Side-chain choices in a minibinder for a rosid HSF-type DNA-binding domain

A tryptophan on a strand, with a phenylalanine and helical side chains for neighbours, is the landmark of this binding site. The target is an HSF-type DNA-binding domain-containing protein from rosids, possibly just one domain of it, and the binder is a helical miniprotein of 84 residues. All structures and binding outcomes here are computed predictions, not measurements.

Target sequence: MAQRSVPAPFLRKTYQLVDDPITDEVISWNENGTSFVVWKTADFAKDLLPTYFKHNNFSSFIRQLNTYVSDH

Starting binder: SEEAENLALLASFGAALSRFYYVVDSGDASLEELKRAFDIASMVYEYLEKAAEKGNELAKSYASILSKKIEDLRSLIEEKERQQ

This is the structural model for those sequences.
Amino acid sequence: MAQRSVPAPFLRKTYQLVDDPITDEVISWNENGTSFVVWKTADFAKDLLPTYFKHNNFSSFIRQLNTYVSDH
Amino acid sequence: SEEAENLALLASFGAALSRFYYVVDSGDASLEELKRAFDIASMVYEYLEKAAEKGNELAKSYASILSKKIEDLRSLIEEKERQQ
Repeated sequence: MAQRSVPAPFLRKTYQLVDDPITDEVISWNENGTSFVVWKTADFAKDLLPTYFKHNNFSSFIRQLNTYVSDH
Repeated sequence: SEEAENLALLASFGAALSRFYYVVDSGDASLEELKRAFDIASMVYEYLEKAAEKGNELAKSYASILSKKIEDLRSLIEEKERQQ
């Protein structure tokens, strides 16, 4: 049974990616930390997604996020 | 539009959840980190509840999940405060 990693690994990687000041020009928290903001979608998909996840597609990242939050 | 609303809901819910798991999975989060995660989750919960009241089913589902995480955080905070 192949699967998606449990929500904790994917979501923990997402936290680390967003919180890293080196990536702030591309993706960061909003002012209160209550949301992600993707400033440069193309750069996020091209440069960051392959590094942290195994793909380079923004829509796939959104679907992945939806899947993990829906699965627990 | 509904599509834009749902994306904003996901971004906020994802932010609260990613912080929750980051803090909880470490096993040694400080009281300050736990309280920040609680405050952020609480703010996101209010946003989700407002959308759920307007009939957004996705927000209703997200709010239900997040309320349980908020309870978990409250318990952890109370336990850590008692360990003087």

At the start, the binder's helix 1 makes most of the contacts, running from target Ile62 past Trp29 and Phe36 to Arg12. Helix 2 rests against target Gly33 and Thr34, and helix 3 meets target Asn66 and Val69. Each mutant is built from and compared with the incumbent, the best design so far.

Mutant 1. For Asp25Glu/Ile65Val, the predicted affinity is up. In helix 1, Glu25 keeps the aspartate's salt bridge to target Arg12, and its longer chain also reaches target Pro7 and Ala8, hydrogen-bonding to the Ala8 backbone. In helix 3, Val65 settles against target Val69, which isoleucine only grazed. Either substitution could contribute, and both pass into the new incumbent.

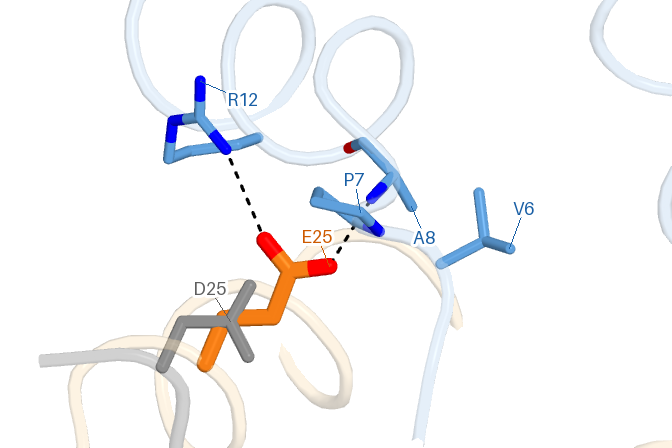
Asp25Glu with target Val6, Pro7, Ala8 and Arg12; close-ups show the old side chain in gray, the new in orange and target residues in blue. Here and below, any dashes link polar atoms that lie close in one sampled model; the description keeps to bonds found in a majority of the models.

Mutant 2. When you put Ala15Tyr/Ser18Tyr into the binder, predicted affinity falls steeply. In helix 1, Ala15 fits against target Trp29, Ser35 and Phe36, and Ser18 against target Leu11, Thr14 and Tyr15. The mutant cannot be placed reliably on the target. Two aromatic rings probably demand more room than these positions offer, and the incumbent stays.

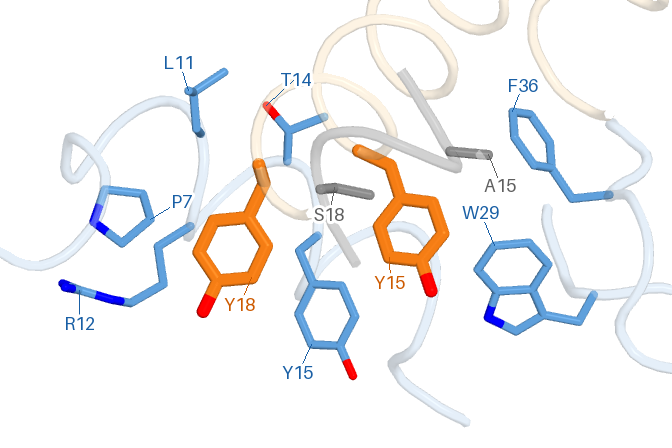
Ala15Tyr/Ser18Tyr with target Pro7, Leu11, Arg12, Thr14, Tyr15, Trp29 and Phe36.

Mutant 3. Look next at Leu17Ala/Glu25Lys: the prediction is greatly reduced binding. Binder Leu17 lies against target Leu11 and Tyr68, which alanine scarcely reaches. Lys25 keeps none of the glutamate's contacts and brings a positive charge near target Arg12. Lost hydrophobic packing and charge reversal are both plausible causes, and neither substitution is kept.

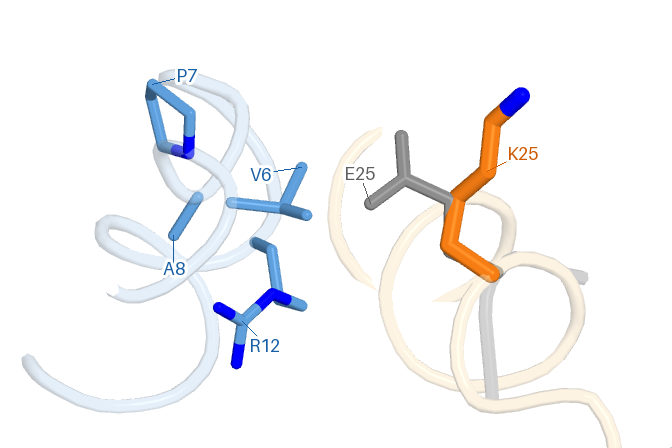
Glu25Lys with target Val6, Pro7, Ala8 and Arg12.

Mutant 4. Under Lys68Glu, the modelled affinity hardly moves. In this incumbent, the helix 3 lysine has no lasting partner on the target, and glutamate merely brushes target His72. Reversing a charge seems to matter little at so loose a contact. Lys68 remains.

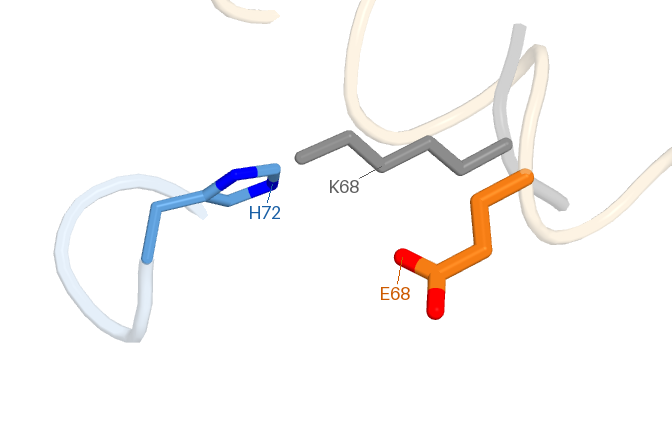
Lys68Glu with target His72.

Mutant 5. With Ser18Thr, predicted binding comes out weaker than for the incumbent. Threonine retains target Thr14 and Tyr15 but trades target Leu11 for Phe36, while binder Tyr21 loses touch with target Ala8. The hydroxyl is still there, so the added methyl group probably disturbs a close fit. Ser18 stays.

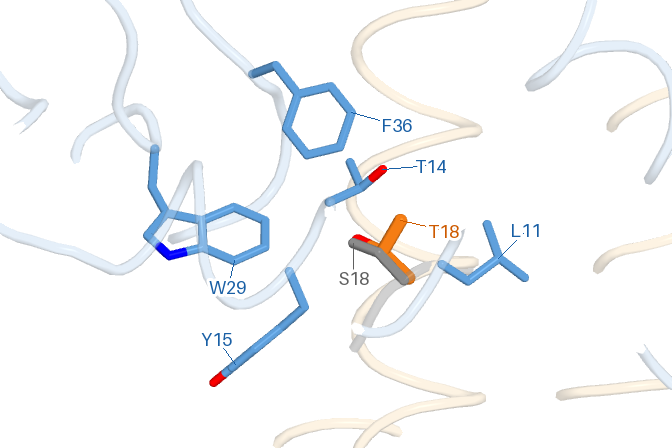
Ser18Thr with target Leu11, Thr14, Tyr15, Trp29 and Phe36.

Mutant 6. For Ser12Ala, the predicted affinity is essentially flat. Ser12 in helix 1 hydrogen-bonds to the backbone of target Thr34, whereas alanine only skims Thr34 and Ser35. The bond apparently brings little net benefit, perhaps because water can satisfy the same groups. The incumbent is unchanged.

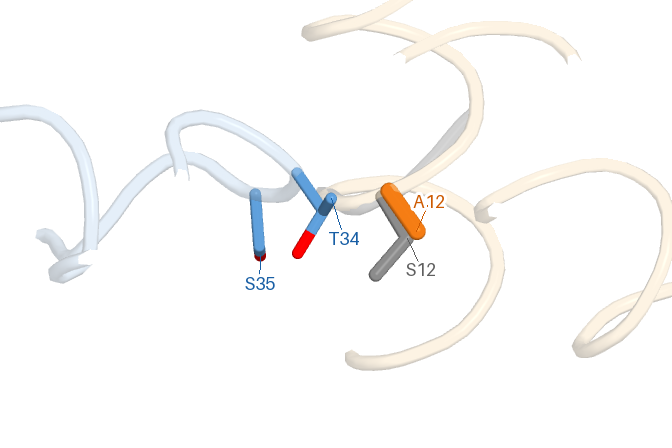
Ser12Ala with target Thr34 and Ser35.

Mutant 7. When you put Ser18Gln into the binder, computed affinity drops sharply. Glutamine keeps the serine's neighbours and adds target Phe36. Elsewhere, however, binder Leu17 loses target Tyr68, binder Val65 loses target Val69, and binder Glu25 loses its hydrogen bond to target Ala8. The longer side chain may prop the interface open, which would fit the threonine and tyrosine results. Serine is retained.

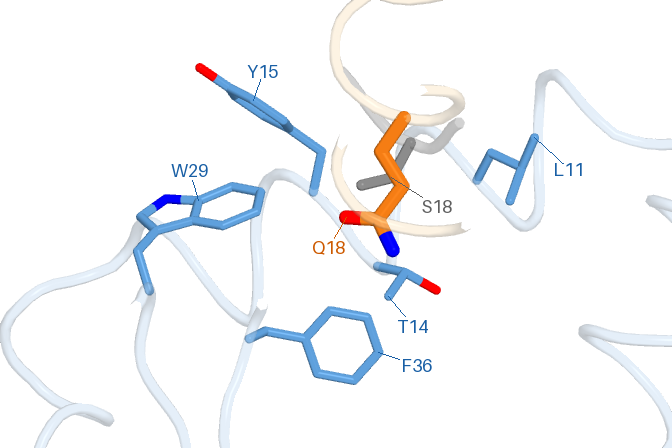
Ser18Gln with target Leu11, Thr14, Tyr15, Trp29 and Phe36.

Mutant 8. Consider Leu17Phe/Arg19Met: the prediction is much weaker binding. In helix 1, Leu17 contacts target Leu11 and Tyr68, while Arg19 lies along target Tyr15 and hydrogen-bonds to it. No trustworthy arrangement of the mutant complex emerges. Phenylalanine may be too bulky, and methionine lacks arginine's hydrogen-bond donors, but their effects cannot be separated. Both are dropped.

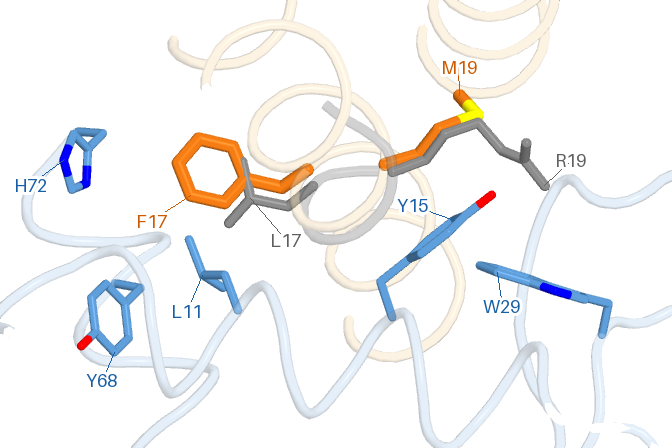
Leu17Phe/Arg19Met with target Leu11, Tyr15, Trp29, Tyr68 and His72.

Mutant 9. Under Ala11Ser, the expected affinity stays about where it was. At this helix 1 position, both residues touch target Phe36 and form a backbone-to-backbone hydrogen bond with it. That bond uses no side-chain atoms, and the new hydroxyl appears to add nothing. The incumbent stands.

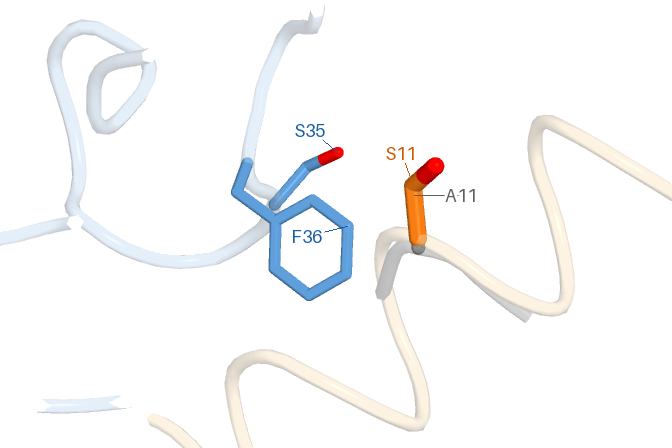
Ala11Ser with target Ser35 and Phe36.

Mutant 10. With Leu10Asn/Phe13Met, modelled binding is weaker than the incumbent's. In helix 1, Asn10 exchanges leucine's hydrophobic contacts with target Ile62 and Leu65 for a hydrogen bond to target Asn66. Met13, like phenylalanine, meets target Val69. New hydrogen bonds reach target Asn32 and Ser70, but binder Leu17 and Ala11 lose their packing. The polar gains seem not to repay the nonpolar losses, and the pair is discarded.

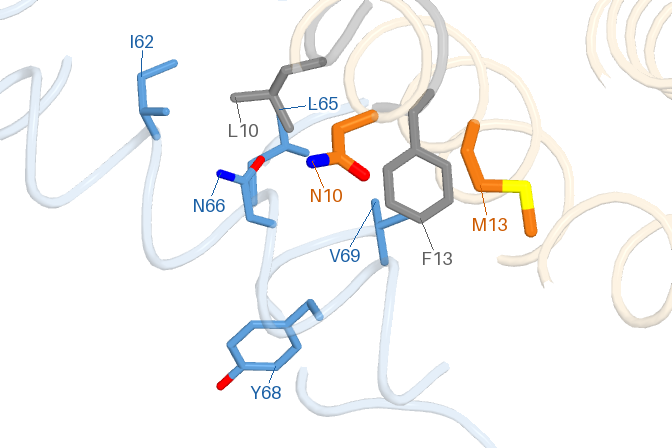
Leu10Asn/Phe13Met with target Ile62, Leu65, Asn66, Tyr68 and Val69.

Mutant 11. For Leu10Tyr, the computed affinity is roughly level. Tyrosine holds target Ile62 but gives up target Leu65, which binder Phe13 picks up. Binder Leu7 gains target Phe58, and a hydrogen bond to the target backbone appears at Asn32 as another disappears at Thr34. These shifts may simply cancel. Leu10 stays.

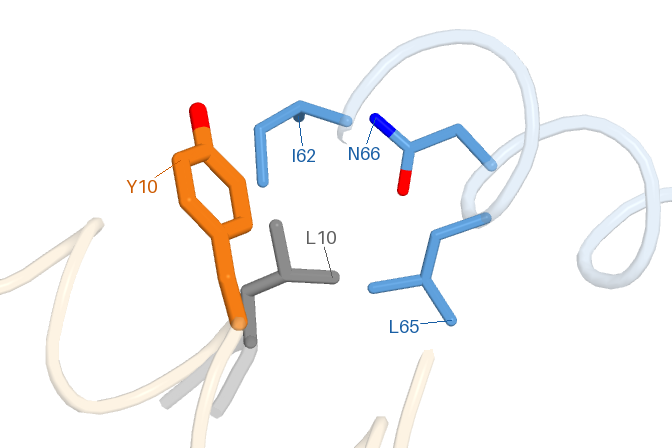
Leu10Tyr with target Ile62, Leu65 and Asn66.

Mutant 12. When you put Lys60Arg into the binder, predicted affinity holds about steady. Neither side chain engages the target consistently from this helix 3 position, and the charge is conserved. Binder Ala11 loses its packing against target Phe36, without evident cost. The substitution is not adopted.

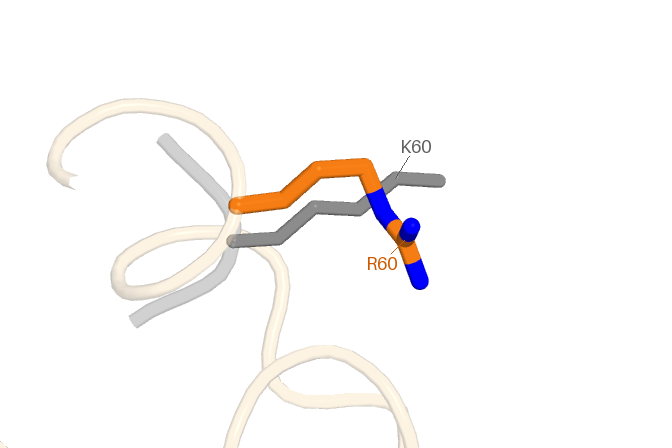
Lys60Arg, with no target residue near enough to draw.

Mutant 13. Now take Tyr62Ala: the prediction is enhanced binding. Tyr62 in helix 3 hydrogen-bonds to target Asn66 and touches target Val69, and alanine keeps only the latter contact. Binder Leu10 meanwhile loses target Ile62 and gains Asn66. The contacts do not explain the improvement, though removing the ring might relieve crowding. This mutant becomes the incumbent.

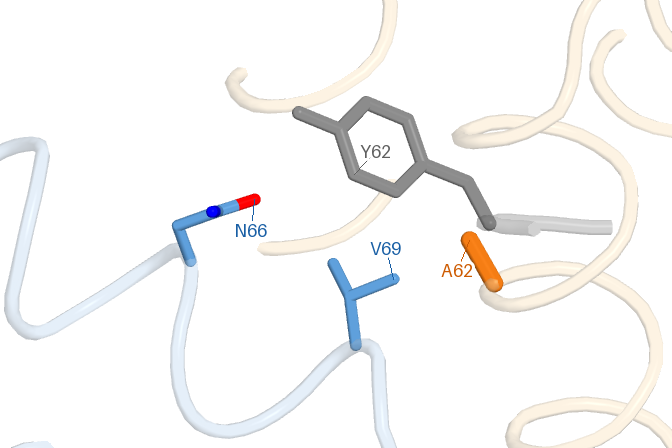
Tyr62Ala with target Asn66 and Val69.

Mutant 14. Under Ala11Leu, the binder's predicted affinity moves upward. The incumbent's Ala11 touches target Phe36 but lacks the backbone hydrogen bond seen earlier. Leucine makes both the contact and the bond. Since serine makes little difference here, the likely advantage is a larger hydrophobic surface against the aromatic ring. Leucine is carried forward.

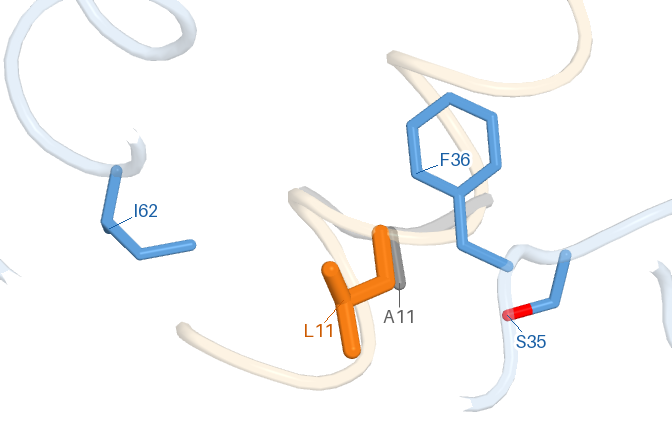
Ala11Leu with target Ser35, Phe36 and Ile62.

Mutant 15. With Ala15Tyr/Tyr22Ile, predicted binding comes out far weaker than for the incumbent. Binder position 15 leaves target Trp29, Ser35 and Phe36 for target Tyr15, Val18 and Asp19, while position 22 moves from target Tyr15 to Pro7. The whole binder shifts, losing hydrogen bonds to the target backbone at Thr34 and Phe36. Ala15Tyr, shared with mutant 2, is the natural suspect, although it is not tested alone. Neither substitution is kept.

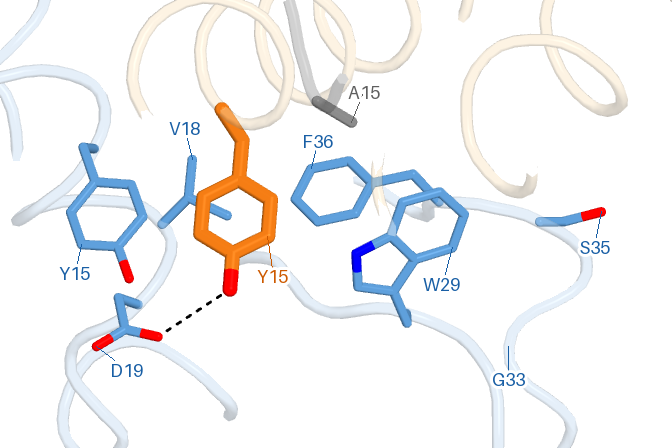
Ala15Tyr with target Tyr15, Val18, Asp19, Trp29, Gly33, Ser35 and Phe36.

Mutant 16. For Val65Ile, the modelled affinity is about flat. Both branched side chains reach from helix 3 to target Val69 and Asp71. This reversal of half of mutant 1 suggests that Asp25Glu supplied that gain, although the surrounding design has since changed. Val65 remains.

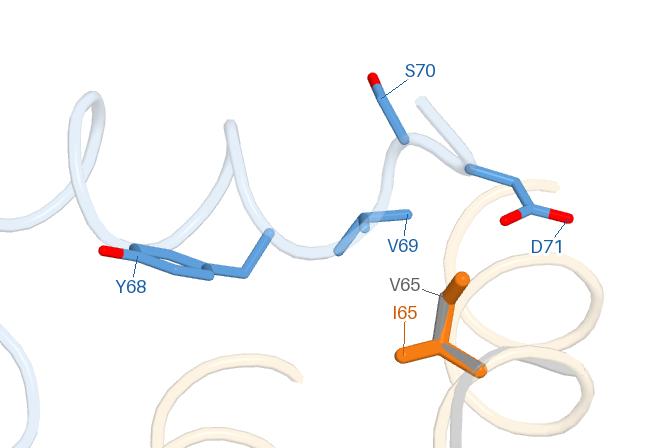
Val65Ile with target Tyr68, Val69, Ser70 and Asp71.

The best design overall is mutant 14, which carries Ala11Leu/Asp25Glu/Tyr62Ala/Ile65Val. It is predicted to bind far better than the starting design, and its interface is modelled with confidence.

Final binder: SEEAENLALLLSFGAALSRFYYVVESGDASLEELKRAFDIASMVYEYLEKAAEKGNELAKSAASVLSKKIEDLRSLIEEKERQQ

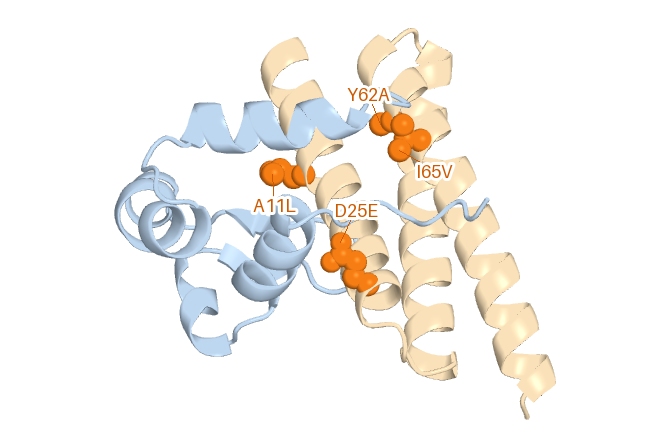
The whole final complex, with the target in pale blue, the binder in pale orange and side chains that differ from the start as orange spheres.

What does this target want from a binder? The predictions favor an interface carried by helix 1, with side-chain size matched to each position. They favor leucine at binder position 11 against target Phe36, and apparently leucine at 17 against target Leu11 and Tyr68. Small residues belong where the fit seems closest: serine at 18 and probably alanine at 15, facing target Trp29. At 25, glutamate appears best suited to reach both target Arg12 and the backbone of target Ala8.

Around this core, binder position 10 accepts leucine or tyrosine. Beside target Val69, the predictions prefer alanine to tyrosine at binder position 62 and allow valine or isoleucine at 65. Positions 12, 60 and 68 tolerate the substitutions tried, although binder Lys68 forms a salt bridge with target Asp71 in the final model.

The clearest thing to avoid is a larger side chain at binder position 18. On the less direct evidence of paired substitutions, the predictions also disfavor an aromatic ring at 15, shrinking or enlarging Leu17, a positive charge at 25, and trading hydrophobic packing around position 10 for hydrogen bonds.